# Shaping a minibinder to the loops of a DUF1540 protein

A tyrosine stands out in this binding site, its ring and hydroxyl set among loops rich in alanine and glycine. The target is a DUF1540 domain-containing protein from Cellulomonas, and the binder is a helical miniprotein of 94 residues.

Target sequence: MSTLADLPAITECSVAGCSYNHDHACGAAAITVGAAGSDAQCATFIPLNIKGGLDRVISHVGACQRVDCTHNHSLECGADSIRVGSGHDAADCLTYAKA

Starting binder: SYPDELLNLLARVMKKVKGQAGARKLVFLMLNAVLFIESKIDAGEKFSDSDKAVLRYQAKMIRKIYDDDGLEKNPELKRAFNLNMKIIDEALAQ

Co-folded model of the target and the binder:
Amino acid sequence: MSTLADLPAITECSVAGCSYNHDHACGAAAITVGAAGSDAQCATFIPLNIKGGLDRVISHVGACQRVDCTHNHSLECGADSIRVGSGHDAADCLTYAKA
Amino acid sequence: SYPDELLNLLARVMKKVKGQAGARKLVFLMLNAVLFIESKIDAGEKFSDSDKAVLRYQAKMIRKIYDDDGLEKNPELKRAFNLNMKIIDEALAQ
């Protein structure tokens, strides 16, 4: 997926309850950061007690709906990489920086 | 194959929906599901009950976004959605 390689990687996800979380790495090829919630919520989060998704993939931020983030450029993330963890929501982009 | 056909279609649509938040979210949700299915097929692995539970949840998310944002009006997204649901349904039948 050459177009995904140009988007920021997710270097860590600490949300162990997500079905995509494989030992602190995301098993989704691409995530979307959504507009909902008080923080920049991961909209790809699957709240099951069971694991799925890809075991060995570099996950990327495919889209970001938080237009108020300093890293957001036309609904894409311009950060070098991001981390996902629990904030005010179950799964948030911890790299979010309000402009 | 159906997964390869969908992957090619998603690559084309991804560029066209840049700047359309709901459409891009749908494209990436479908990409996650088809890549997971393809990885199992390529490895010669079967779909476990756990795999199927995650796929059902993914299908529910895909359907909701497709319906909520009226994305059936986009012919390429409609085609991608139909292929994606067919691929998921076939995986769930195994």
């Amino acid at each position: 997926m050459s177009t995904l390689a140009d988007l920021p990687a997710i270097t860590e996800c600490s949300v162990a309850g997500c079905s995509y979380n494989h030992d602190h790495a995301c098993g989704a090829a691409a995530i979307t950061v959504g507009a909902a919630g008080s923080d920049a919520q991961c909209a790809t989060f699957i709240p099951l007690n069971i694991k799925g998704g890809l075991d060995r993939v570099i996950s990327h931020v495919g889209a970001c709906q938080r237009v108020d983030c300093t890293h957001n450029h036309s609904l894409e993330c311009g950060a070098d990489s991001i981390r996902v963890g629990s904030g005010h929501d179950a799964a948030d982009c911890l790299t979010y920086a309000k402009a | 194959s159906y997964p390869d056909e969908l992957l090619n279609l998603l690559a084309r649509v991804m560029k066209k929906v840049k700047g359309q938040a709901g459409a891009r979210k749908l494209v990436f949700l479908m990409l996650n599901a088809v890549l997971f299915i393809e990885s199992k097929i390529d490895a010669g692995e079967k779909f476990s009950d756990s795999d199927k539970a995650v796929l059902r949840y993914q299908a529910k998310m895909i359907r909701k976004i497709y319906d909520d944002d009226g994305l059936e009006k986009n012919p390429e997204l409609k085609r991608a959605f139909n292929l994606n649901m067919k691929i998921i349904d076939e995986a769930l039948a195994q």

All structures and binding outcomes here are computed, not measured.

Binder helix 2 lays F28 against target L4, A30 and G62, while its R24 and N32 hydrogen-bond to target backbone. From helix 3, Y57 covers target I46, P47 and L48, and Q58 hydrogen-bonds to that tyrosine, Y20. Each round makes substitutions in the running best, initially the starting binder.

## Round 1: F36M

The F36M form of the binder is predicted to grip the target just as tightly. On helix 2, phenylalanine rests against target G53, and methionine covers both G52 and G53. Glycines offer a flat stretch of backbone, which a flexible chain apparently covers as well as a ring does.

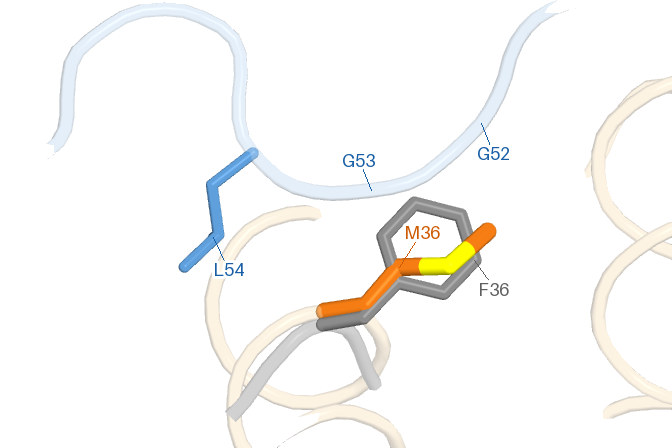
F36M beside target G52, G53 and L54, with the old side chain gray, the new one orange and target residues blue. Each close-up shows one of several predicted models, with close polar atoms joined by dashes; the text counts only contacts that most of the models share.

## Round 2: Q58E

Q58E, compared with the running best, produces equivalent predicted binding. Glutamate keeps the hydrogen bond from helix 3 to target Y20, while binder M61 shifts from target T44 to I46. Either side chain can accept a bond from a tyrosine hydroxyl, which may explain the tie.

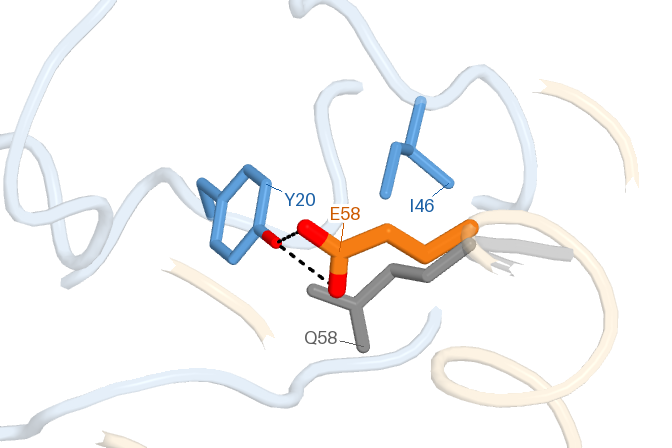
Q58E with target Y20 and I46.

## Round 3: A21H, L31Q and F36M

Relative to the running best, A21H, L31Q and F36M seem to leave modelled complex formation unaffected. All lie on helix 2. Histidine extends alanine's contact with target Q65 to A63 and C64, glutamine grazes L4 much as leucine does and also brushes A29, and methionine stays on G53. The wider footprint brings no evident benefit.

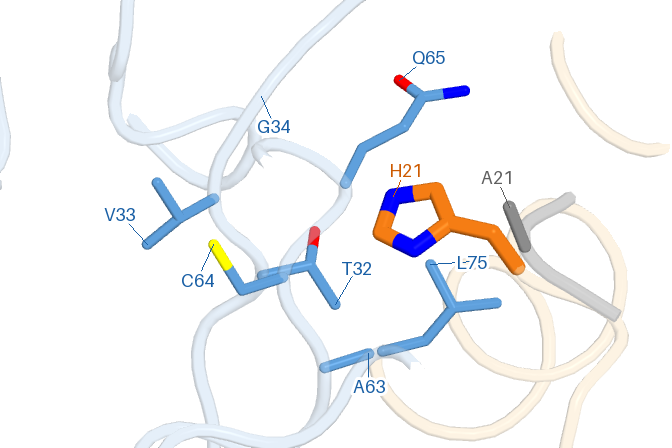
A21H near target A63, C64 and Q65.

## Round 4: A21P, F36K and V54I

Under A21P, F36K and V54I, the interface is expected to become neither stronger nor weaker. Proline adds a backbone hydrogen bond to target Q65 and reaches L75, while lysine hydrogen-bonds to the G53 backbone where phenylalanine simply rested. On helix 3, isoleucine keeps target I50 but trades G52 for S19. These positions appear accommodating, though opposing effects could cancel.

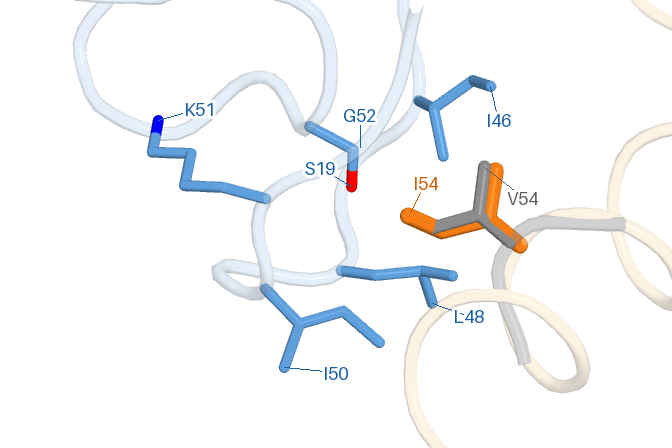
V54I among target S19, I50 and G52.

## Round 5: Q58F

For the Q58F variant, predicted binding deteriorates. The ring lies against target Y20 and I46 but cannot hydrogen-bond to the tyrosine, and binder M61 loses target T44. Since glutamate is tolerated here, the likely lesson is that Y20 needs a polar partner more than a hydrophobic cover.

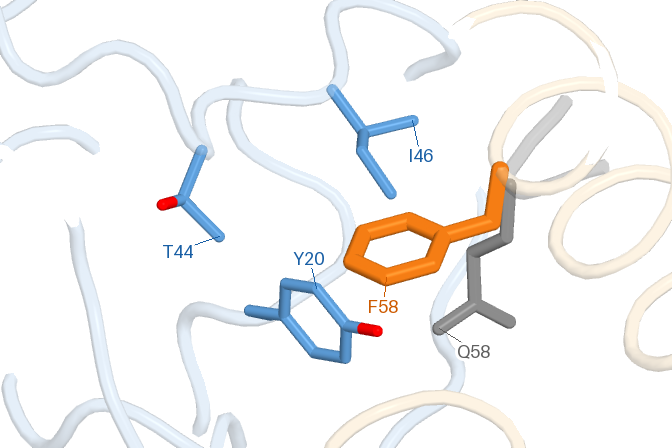
Q58F against target Y20, T44 and I46.

## Round 6: V54I and M61K

In predicted binding, the V54I and M61K variant is unchanged. Isoleucine adds target S19 and K51 to valine's contacts with I50 and G52. Farther along helix 3, lysine exchanges methionine's contact with T44 for a hydrogen bond to the A43 backbone. The pair is not kept, so the starting design remains the running best.

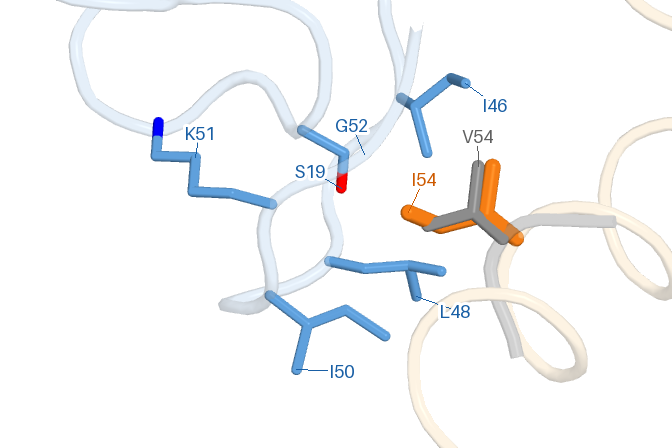
V54I with target S19, I50, K51 and G52.

## Round 7: L29F

The L29F form is predicted to grip the target more tightly, and it becomes the running best. Leucine at this helix 2 position has no consistent contact, whereas phenylalanine lightly meets target T32, A43 and T44. Binder A21 also gains a backbone hydrogen bond to Q65 and R24 settles against E76, although M61 leaves T44. The longer reach of the ring plausibly helps seat the helix against those small side chains.

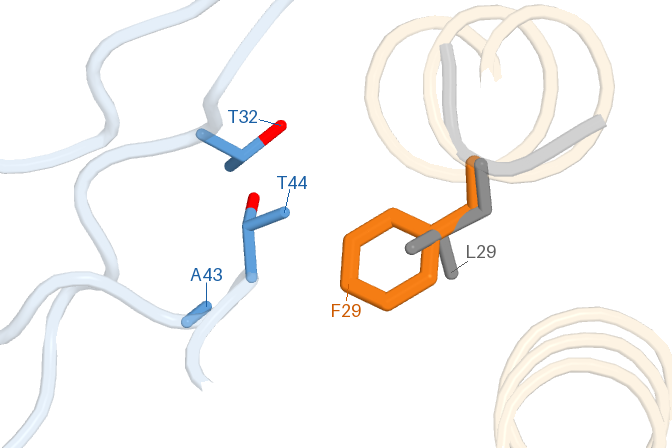
L29F facing target T32, A43 and T44.

## Round 8: F28W, N32L and Q58E

F28W, N32L and Q58E together produce looser predicted binding than the running best. Tryptophan keeps phenylalanine's contacts, adding target L7 and a hydrogen bond to the G62 backbone. Leucine touches Y20, A28 and A29 but forfeits asparagine's bonds to the A29 and A30 backbone. Glutamate still bonds to Y20, while binder V54 loses I50 and G52.

Q58E alone was neutral earlier, so suspicion falls on helix 2. Leaving target backbone without a polar partner could be costly, but so could the bulkier ring.

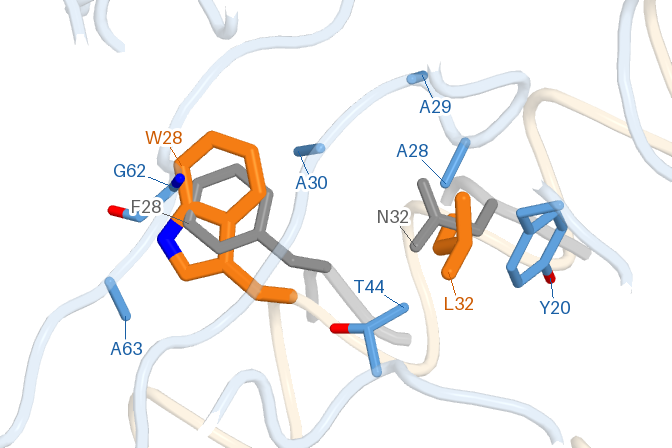
F28W and N32L with target Y20, A28, A29, A30 and G62.

## Round 9: K18N and V54T

K18N and V54T seem to leave modelled complex formation unaffected. In the loop before helix 2, asparagine gives up lysine's salt bridge to target E76 and meets M1. Threonine retains valine's contact with G52 but loses I50, and binder S50 gains a hydrogen bond to the K51 backbone. The loop's salt bridge looks dispensable, perhaps because binder R24 also pairs with E76.

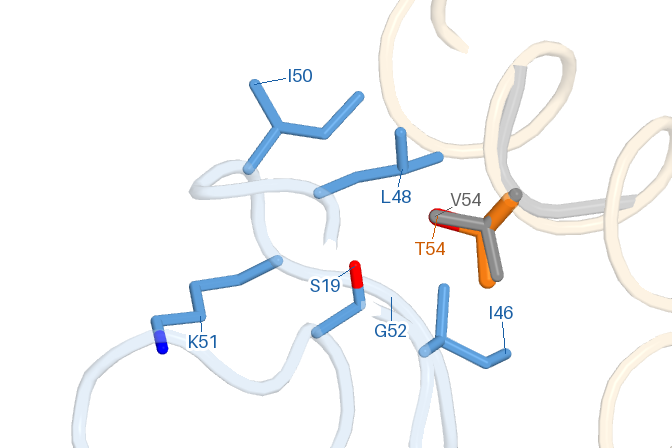
V54T near target I50, K51 and G52.

## Round 10: A21V, R24H and F28L

Under A21V, R24H and F28L, the interface is expected to weaken. Valine still touches target Q65 but lacks alanine's backbone bond to it. Histidine only brushes G62 and A63, losing arginine's hydrogen bond to G62 and salt bridge to E76. Leucine keeps G62 and A63 but falls short of L4 and A30. The shorter side chains at 24 and 28 are plausible causes, though neither is isolated.

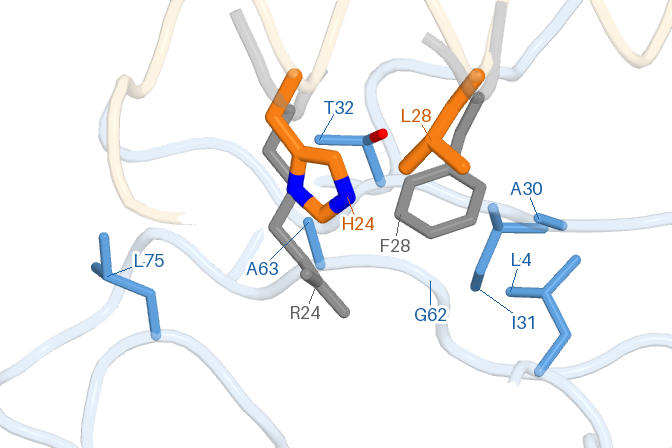
F28L and R24H with target L4, A30, G62 and A63.

## Round 11: A23G and K25A

For the A23G and K25A variant, predicted binding improves, and both helix 2 substitutions are carried forward. Position 23 has no lasting target contact in either form. Lysine 25 leans on target T32, whereas alanine only grazes T32 and Q65. Elsewhere, binder A21 gains L75 and M61 gains T44 and I46, while F28 loses A63. Removing a long, charged chain may let the helix settle, but the contacts do not say which substitution helps.

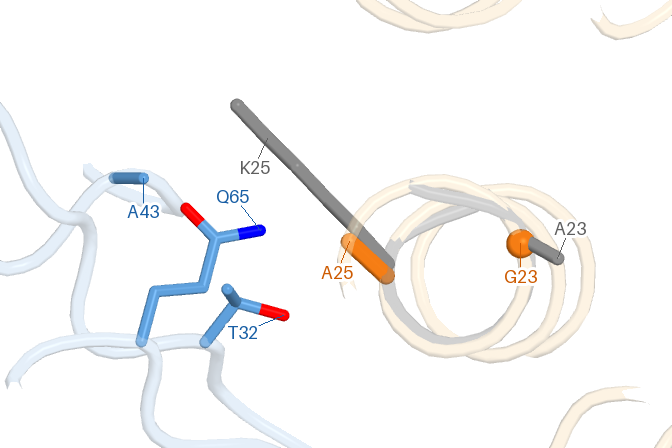
K25A and A23G near target T32, A43 and Q65.

## Round 12: M14F, S50D and M61Q

In predicted binding, the M14F, S50D and M61Q variant is improved, and it becomes the running best. On helix 1, phenylalanine takes over methionine's contact with target M1. On helix 3, aspartate meets I50 more fully than serine does. Glutamine 61 replaces contacts with T44 and I46 by hydrogen bonds to the A43 and F45 backbone.

An amide suits an exposed backbone edge because it both donates and accepts. Still, the credit belongs to the set, and lysine's bond to A43 in round 6 came with no net gain.

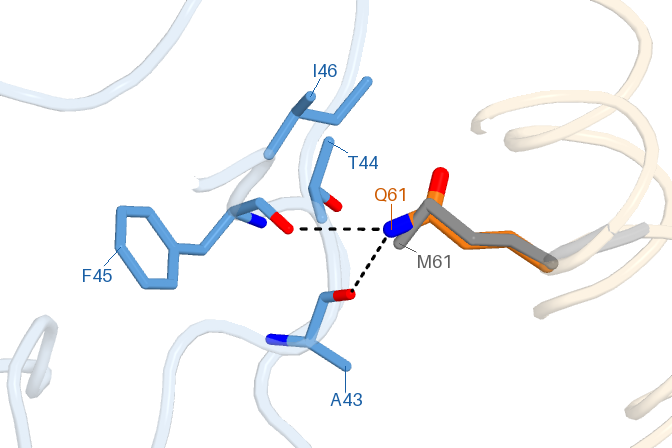
M61Q along target A43, T44, F45 and I46.

## Round 13: A21R

The A21R form is predicted to grip the target just as tightly. Arginine touches target Q65 but loses alanine's backbone hydrogen bond to it and the contact with L75. Those interactions appear to count for little, and this end of helix 2 seems to have room for a long side chain.

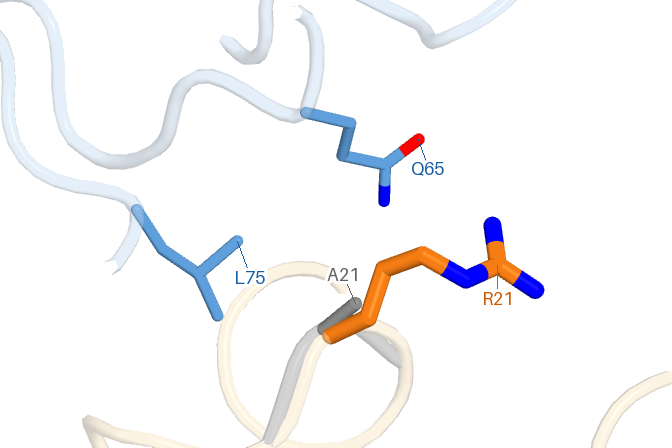
A21R beside target Q65 and L75.

## Round 14: F28T and F36Q

F28T and F36Q, compared with the running best, produce looser predicted binding. Threonine keeps target A30 and G62 and adds I31 but loses L4, while binder F14 moves from M1 toward L4, L7 and G62. Glutamine 36 keeps G53, trades G52 for L54 and hydrogen-bonds to Y20. Because position 36 has tolerated methionine and lysine, losing the hydrophobic ring at 28 is the likelier cause.

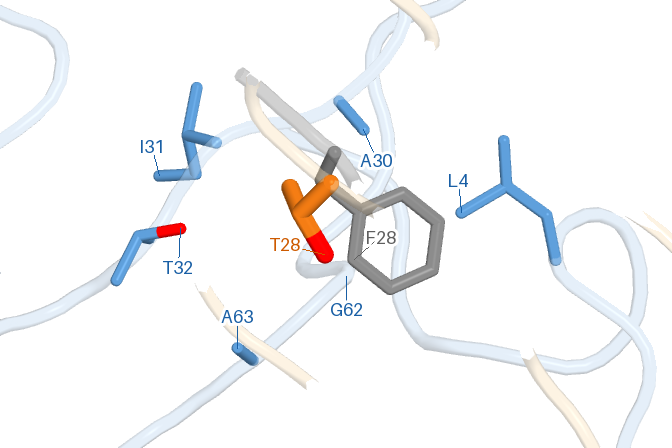
F28T among target L4, A30, I31 and G62.

## Round 15: Q20K and D50N

Q20K and D50N seem to leave modelled complex formation unaffected. Lysine in the binder loop skims target L75, as glutamine does, and asparagine keeps aspartate's contact with I50. The negative charge at position 50 therefore appears unnecessary, which fits its nonpolar neighbor.

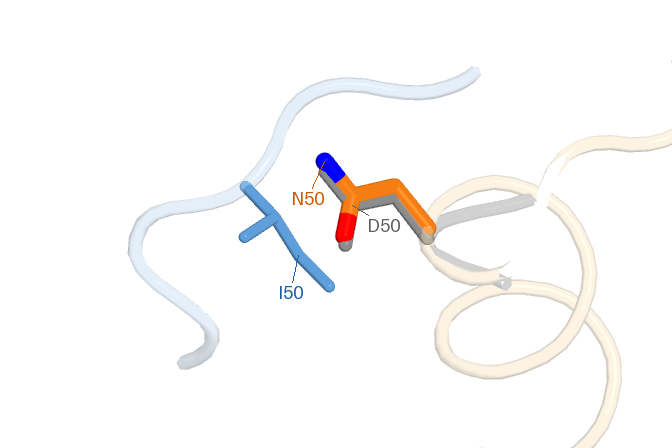
D50N next to target I50.

## Round 16: D51P

Under D51P, the interface is expected to become much weaker. Aspartate only grazes target K51 and proline makes no stable contact, while binder L31 gains A29 and V54 gains S19. These small shifts hardly explain so large a loss. Aspartate may stabilize the start of helix 3 or attract the target lysine, and proline could do neither in the same way.

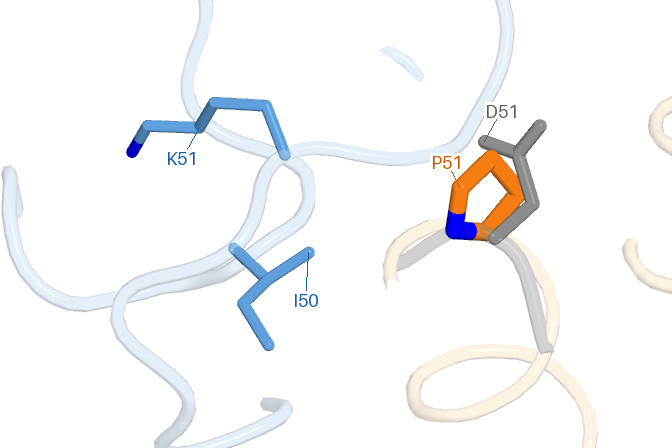
D51P near target I50 and K51.

## Round 17: A21L, L35N and D42K

For the A21L, L35N and D42K variant, predicted binding deteriorates. Leucine 21 preserves alanine's interactions with target Q65 and L75. Asparagine 35 only brushes A29 and L54, where leucine sits firmly against L54, and binder L31 gains M1 and A29. Losing the leucine pairing is the visible cost, but the charge reversal at 42, though out of contact at the far end of helix 2, may also matter.

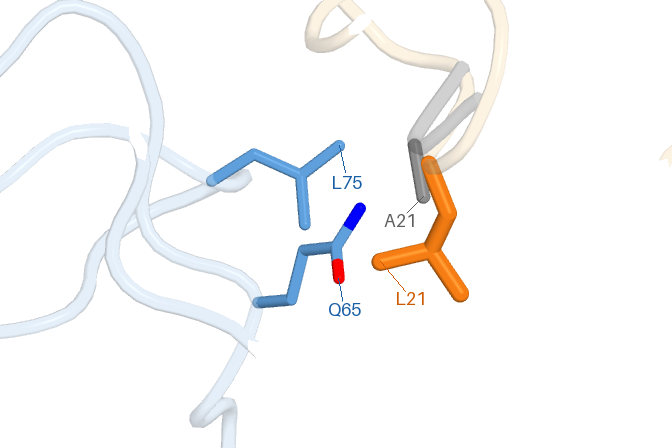
A21L with target Q65 and L75.

## Round 18: N32F, F36S and D50Y

In predicted binding, the N32F, F36S and D50Y variant is severely impaired. The complex cannot be placed reliably, so its new contacts are unknown. Phenylalanine cannot supply asparagine's bonds to the target A29 and A30 backbone, serine offers little to cover G52 and G53, and tyrosine brings bulk toward I50. Any could contribute, although both variants lacking binder N32 fare worse.

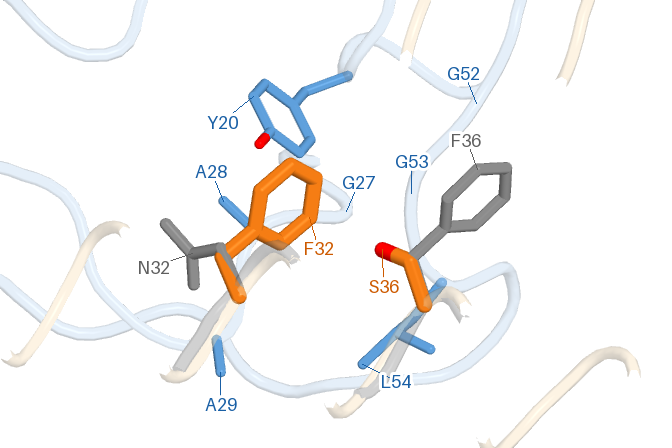
N32F and F36S, with the variant laid onto the earlier design's pose, near target A28, A29, G52 and G53.

## The final design and what the target wants

The best design is the one from round 12, carrying M14F, A23G, K25A, L29F, S50D and M61Q. Its predicted binding is far better than that of the start, and its interface is modelled with confidence.

Final binder: SYPDELLNLLARVFKKVKGQAGGRALVFFMLNAVLFIESKIDAGEKFSDDDKAVLRYQAKQIRKIYDDDGLEKNPELKRAFNLNMKIIDEALAQ

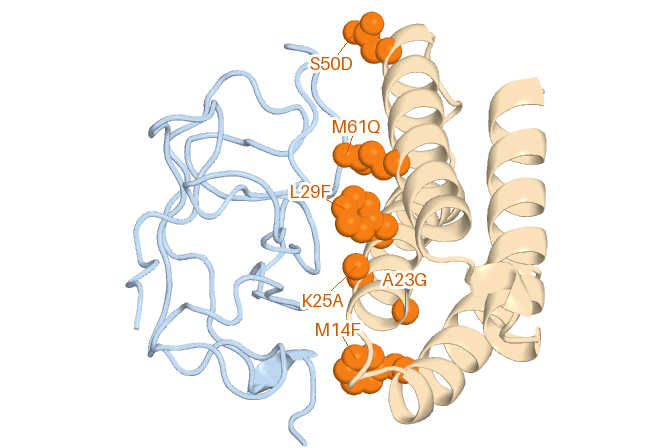
The final complex, with the target pale blue, the binder pale orange and side chains that differ from the start as orange spheres.

The predictions favor hydrophobic side chains over the target's loops, interspersed with polar ones that meet its backbone. On binder helix 2, they favor phenylalanine at 29, facing target T32, A43 and T44, the only gain traced to a single substitution. Evidence from combined substitutions supports phenylalanine at 28 against L4, A30 and G62, asparagine at 32 for the A29 and A30 backbone, arginine at 24 for G62 and E76, and leucine at 35 against L54. Small residues at 23 and 25 are favored as a pair.

On helix 3, the predictions favor glutamine or glutamate at 58 for target Y20 and aspartate at 51. Glutamine at 61, bonded to the A43 and F45 backbone, is favored in company with F14 and D50. Binder Y57 covers target I46, P47 and L48 but is never varied. Positions 21, 36 and 54 accept several side chains without net gain.

The clearest things to avoid are proline at 51 and phenylalanine at 58. More tentatively, the predictions argue against shrinking 24 or 28, making 32 hydrophobic, or making 35 polar.